The target is a DUF1617 family protein from Actinomycetes, or possibly one domain of it: MAIAIENRYLPPLIPFLENMPLAGAQSRARSKLLGMVTLAFQGLALAERELVTEYATCDENGQPIIGEDSTFTLQNPESADAYVAAREELMSERTILTGDTYEGHYLALQTLLTEYAEPLTGDDASVYDHLCDAIDQAVSEKP

The starting design is a 67-residue minibinder: GPEKYPLDLKIYEILKDYIERIMAYAAGELTEEEFPDVDPEAVEKLLPNAEKFVKMVDKLKEQRDKQ

The site centers on a helical stretch of the target running from K32 to R49. The binder's first helix lays I11, Y12 and L15 against target F41, its second covers target T38 and L39, and its third crosses target A45, L46 and R49 on the way to I66. Alongside, the binder's N-terminal loop pairs with a target loop through backbone hydrogen bonds to S70 and F72. All structures here, and all verdicts on whether a substitution strengthens, weakens or maintains binding, come from computation rather than measurement.

The first variant carries K59->E in the binder's third helix, and computed binding goes up. The lysine only grazes target Q63, whereas the glutamate rests against it and forms a salt bridge with target R49. The binder's own Q63 also settles against target P64 and I66. Replacing a positive charge with a negative one beside an arginine is the likely source of the gain, and E59 is carried forward.

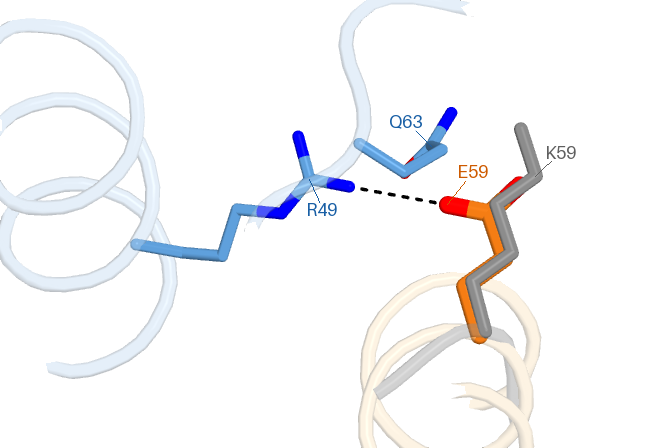
Binder K59->E with target R49 and Q63, showing the old side chain in gray, the new one in orange and target residues in blue. In every panel, a dashed line is a polar contact in that particular model; a bond that most other predictions lack is treated as absent in the text.

With N49->S and Q63->H together, the binder is predicted to bind more weakly than the best design so far, and neither is kept. Loop position 49 stays at the fringe of target Q42. The histidine preserves the hydrogen bond to target D59 but gives up the glutamine's packing against target P64 and I66. Binder L46 also loses its backbone hydrogen bond to target Q42. These losses may outweigh the contacts gained elsewhere, though the two substitutions cannot be judged separately.

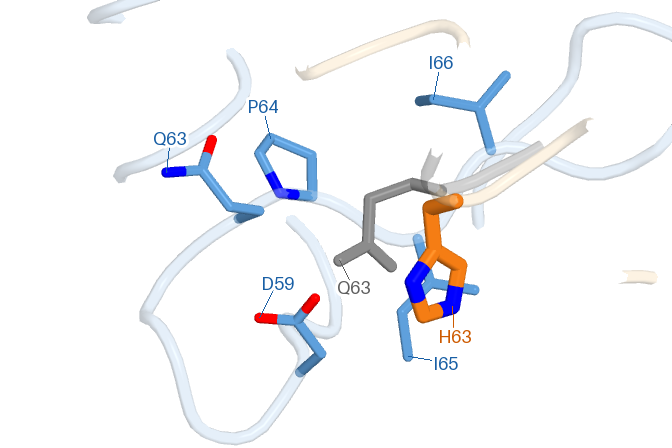
Binder Q63->H beside target D59 and the loop from Q63 to I66.

Predicted affinity rises with F53->Y in the third helix, making this the best design so far. Both rings lie against target Q42 and A45, and binder I19 now touches Q42 as well. A hydroxyl may suit the partly polar surroundings of that glutamine, but no new hydrogen bond appears, so the contacts explain the gain only in part.

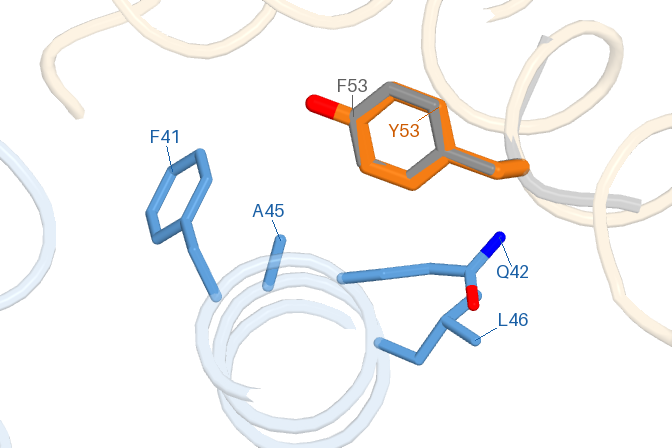
Binder F53->Y with target F41, Q42, A45 and L46.

The substitution L9->E, in the first helix, sends computed binding down and is dropped. Neither side chain does more than brush target I66 and S70. The losses lie elsewhere, with binder I19 leaving target Q42 and binder Q63 leaving target Q63 and P64. This suggests that the leucine acts indirectly, perhaps by helping to position the binder's helices.

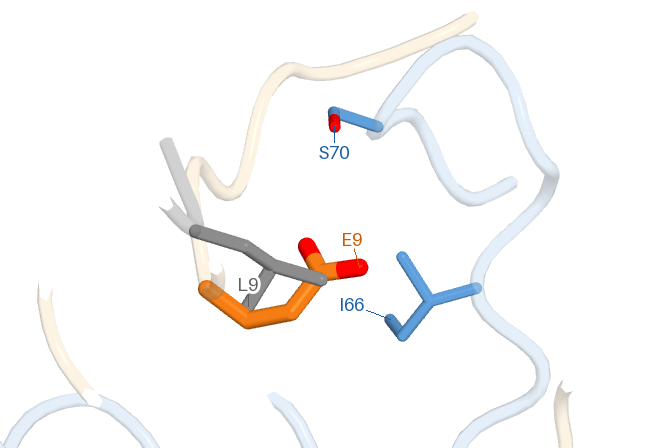
Binder L9->E near target I66 and S70.

Back in the third helix, Y53->R makes predicted affinity fall steeply. Arginine still reaches target Q42 but no longer covers A45, and binder Y12 and L15 lose contact with target F41 and T38, respectively. A flexible, charged chain seems a poor replacement for a broad ring at the center of the site. The tyrosine stays.

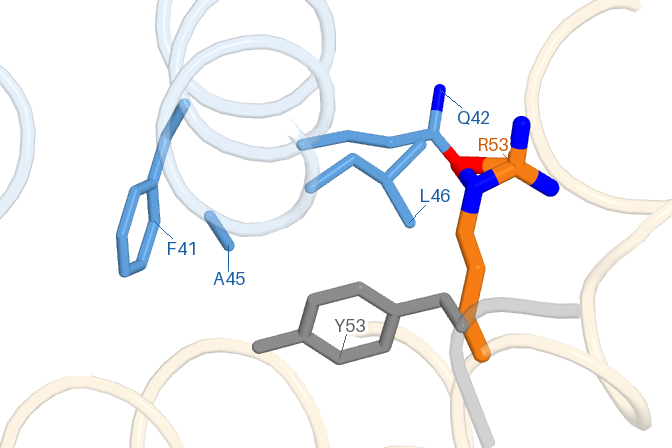
Binder Y53->R with target F41, Q42, A45 and L46.

In the second helix, L46->I leaves computed binding essentially unchanged. Isoleucine keeps the contacts with target T38 and L39 and the backbone hydrogen bond to target Q42. It loses the packing against Q42, while binder N49 adds a backbone hydrogen bond to that residue. Either branched hydrocarbon appears to cover this patch adequately, and leucine is retained.

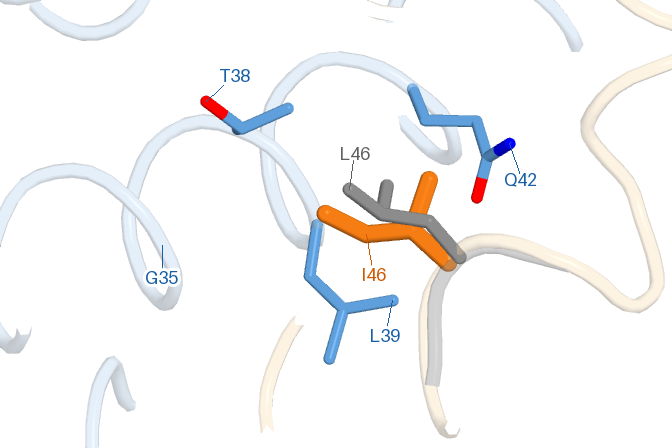
Binder L46->I with target G35, T38, L39 and Q42.

The variant with I19->T, in the first helix, is predicted to bind more weakly and is set aside. Isoleucine leans on target Q42, which the smaller, more polar threonine hardly reaches. Binder L46 also loses both its packing and its backbone hydrogen bond with Q42. Hydrophobic bulk at position 19 may therefore support the way two binder helices meet this glutamine.

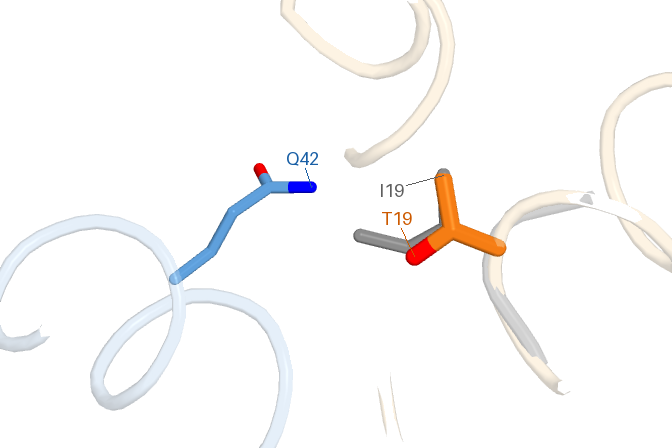
Binder I19->T next to target Q42.

Combining Y18->H in the first helix with L60->Y in the third holds predicted affinity about level, so the pair is not adopted. Histidine gives up the tyrosine's contact with target T38 and finds no lasting partner. At position 60, tyrosine lies against target R49 and I66 just as leucine does. Both substitutions may be tolerated, or a loss at one may offset a gain at the other.

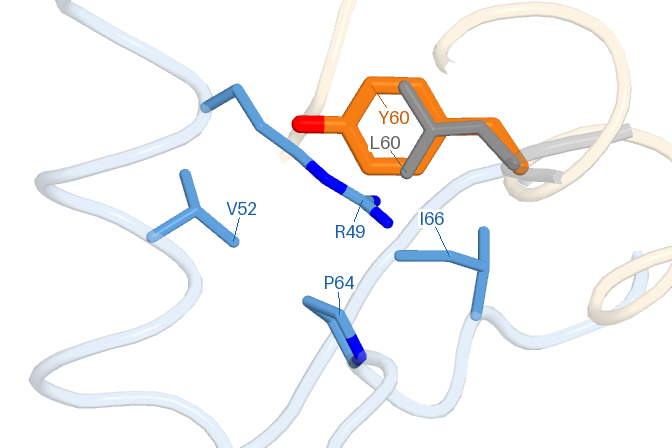
Binder L60->Y with target R49, V52, P64 and I66.

The neighboring substitutions E41->Q and A42->L, in the second helix, make little difference to computed binding and are not carried forward. Target K32 loses its salt bridges to both binder E41 and D39. Meanwhile, the leucine reaches across to target G35, where the absence of a side chain leaves room. Added packing may compensate for the lost charge pairs, or those pairs may contribute little to begin with.

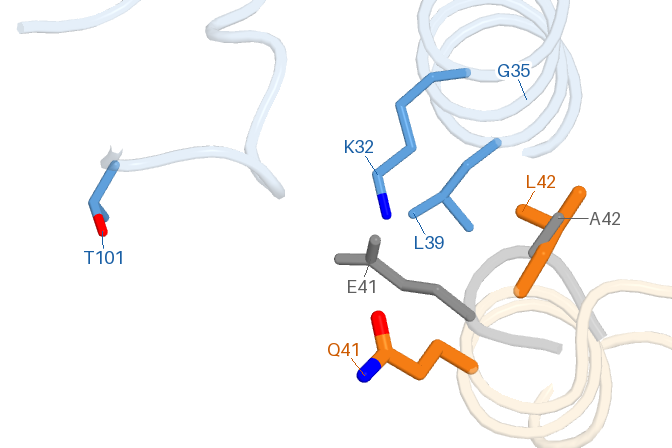
Binder E41->Q and A42->L with target K32, G35, L39 and T101.

A variant pairing Y5->H in the N-terminal loop with Y18->R in the first helix is predicted to bind more tightly, and it becomes the best design so far. Histidine keeps the tyrosine's backbone hydrogen bond to target F72 and its place against target F72, L74 and Y83. Arginine trades contact with target T38 for a salt bridge to target E18 and packing against L34. Binder R21 also pairs with E18, while binder D37 and A42 meet target L34 and G35, respectively. The new charge pairing is a plausible explanation, but neither substitution is tested alone, so the gain belongs to the pair.

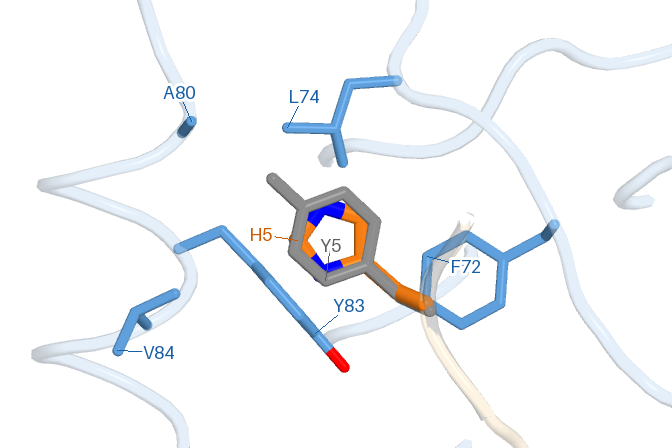
Binder Y5->H among target F72, L74, A80, Y83 and V84.

On that background, H5->F leaves predicted affinity about where it is, and histidine remains. Phenylalanine makes the same backbone hydrogen bond and ring contacts, adding one with target A80. Tyrosine, histidine and phenylalanine all sit here in much the same way, which suggests that a ring and the backbone pairing matter more than the ring's polarity.

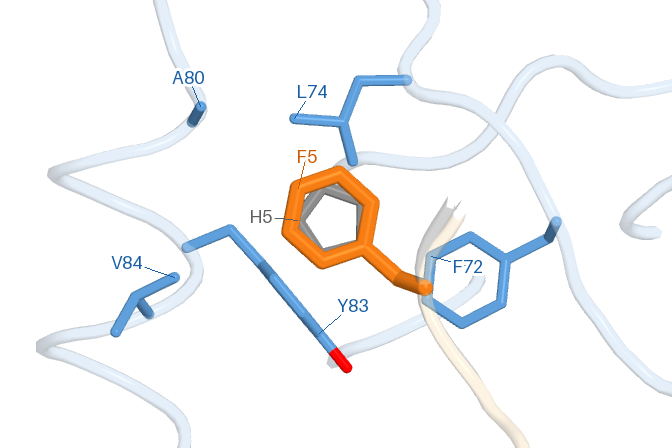
Binder H5->F among target F72, L74, A80, Y83 and V84.

Computed binding goes down with L7->R, further along the same loop, so the leucine is kept. Arginine preserves the backbone hydrogen bond to target S70 and the contact with F72, but shifts from target E48 toward V52 and I66 without forming a salt bridge. Binder Y12 loses its hydrogen bond to the backbone of target A45, and binder Y53 and M56 each lose some packing. A long, charged side chain probably fits this largely nonpolar niche poorly and unsettles the interface nearby.

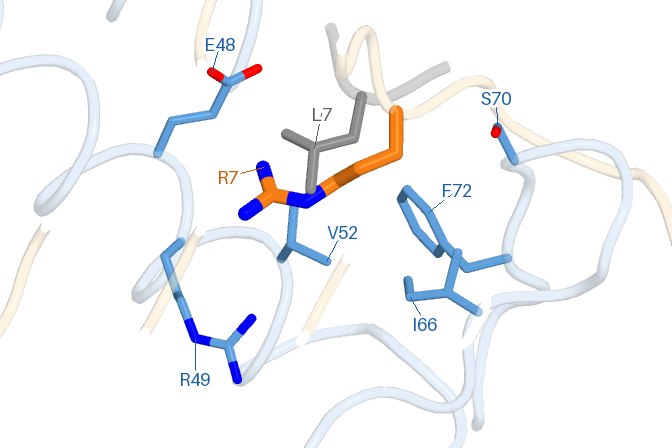
Binder L7->R with target E48, R49, V52, I66, S70 and F72.

With L9->A, predicted affinity falls, and the variant is discarded. Leucine's marginal contact with target I66 and S70 disappears. Binder Q63 and R64 come away from target I66 and E68, respectively, and binder Y12 loses its hydrogen bond to target A45. Since both glutamate and alanine do worse here, the common cause is more likely the loss of leucine's hydrophobic bulk than charge alone.

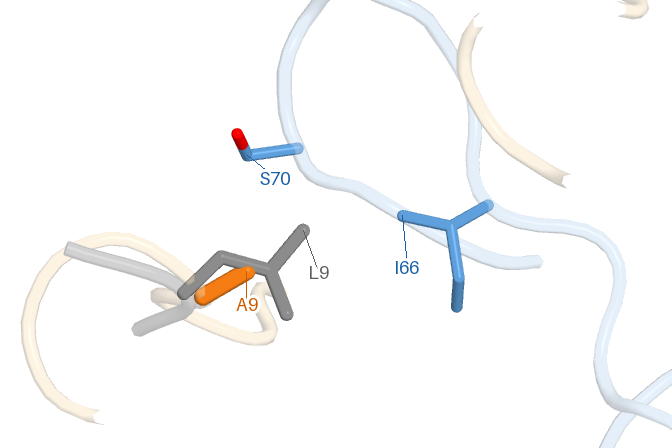
Binder L9->A near target I66 and S70.

The second-helix substitution A42->G has no appreciable effect on computed binding, and alanine stays. Removing the methyl group ends the contact with target G35, and binder L46 loses its packing against target Q42. Together with the earlier leucine variant, this suggests that position 42 accepts a range of sizes and adds little by itself.

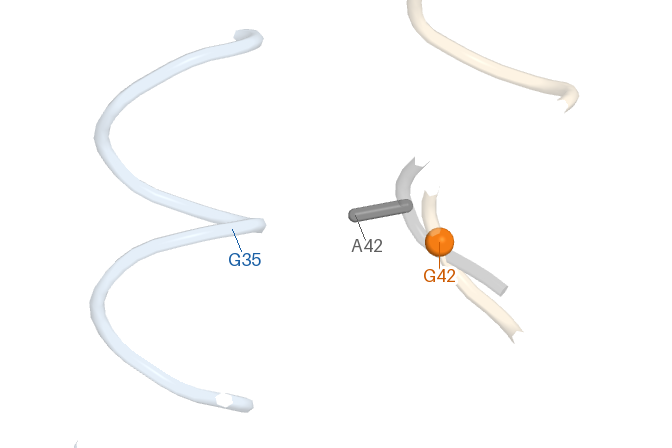
Binder A42->G opposite target G35.

When L15->P is introduced into the first helix, the binder is predicted to bind more weakly, and the substitution is not kept. Leucine spans target T38, F41 and Q42. Proline retains only F41 of these while picking up target I14, and binder Y12 and D37 also lose interactions. Proline is shorter and lacks the backbone NH needed for helical hydrogen bonding, so reduced coverage and a strained helix could both contribute.

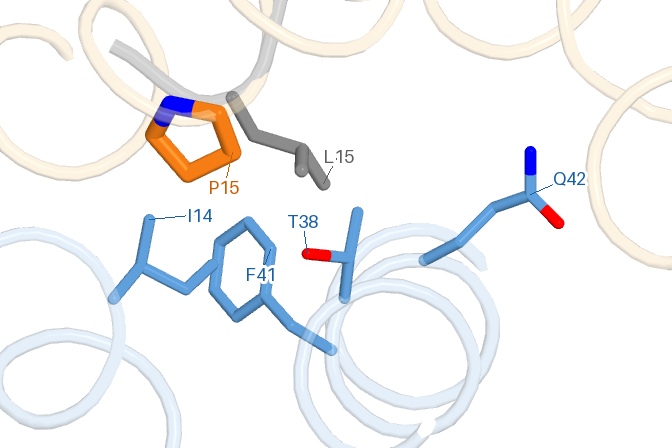
Binder L15->P with target I14, T38, F41 and Q42.

In the third helix, A50->Y drives computed binding sharply down, so alanine is retained. Both residues make only glancing contact with target Q42. Binder L46 loses its backbone hydrogen bond to that glutamine, but other contacts form, and the interface changes alone do not explain so large a drop. One possibility is that the ring crowds a space within the binder that only a small residue fits.

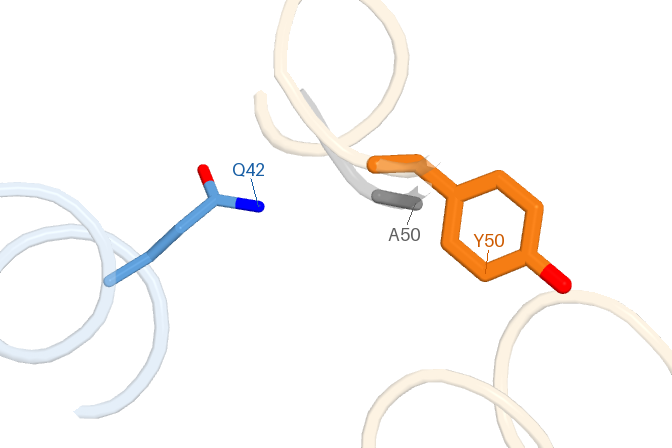
Binder A50->Y near target Q42.

The best design overall combines Y5->H, Y18->R, F53->Y and K59->E. It is predicted to bind far more tightly than the starting design, and its interface is modelled with confidence.

Its sequence is: GPEKHPLDLKIYEILKDRIERIMAYAAGELTEEEFPDVDPEAVEKLLPNAEKYVKMVDELKEQRDKQ

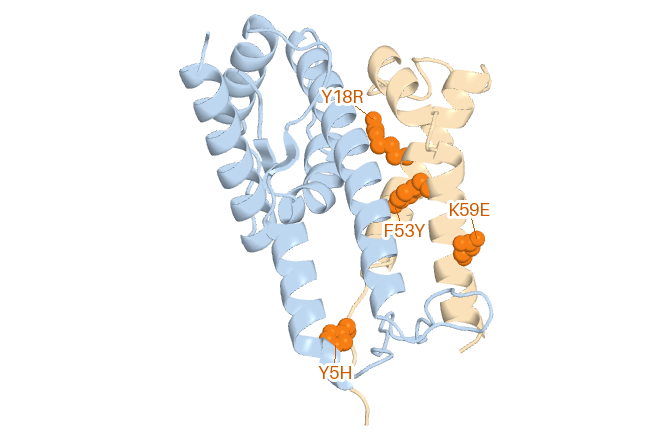
The whole final complex, with the target in pale blue, the binder in pale orange and the side chains that differ from the start as orange spheres.

For this target, the predictions favor a hydrophobic and aromatic center with complementary charges at its edges. Binder I11, Y12 and L15 gather around target F41, leucine or isoleucine at binder position 46 covers target T38 and L39, and binder M56 and L60 extend the surface toward target R49 and I66. Position 53 does best with a ring over target Q42 and A45, tyrosine ahead of phenylalanine. The binder's N-terminal loop holds its backbone pairing with target S70 and F72, and is well served by an aromatic residue at position 5 and leucine at 7.

At the edges, the models favor glutamate at binder position 59 facing target R49. Arginines at 18 and 21 facing target E18 also look useful, although R18 is only tested together with H5. Binder positions 41 and 42 appear more forgiving. The predictions argue against arginine at 7 or 53, proline at 15 and a bulky ring at 50. They also favor keeping large hydrophobic residues at 9 and 19, even though these make little direct contact with the target.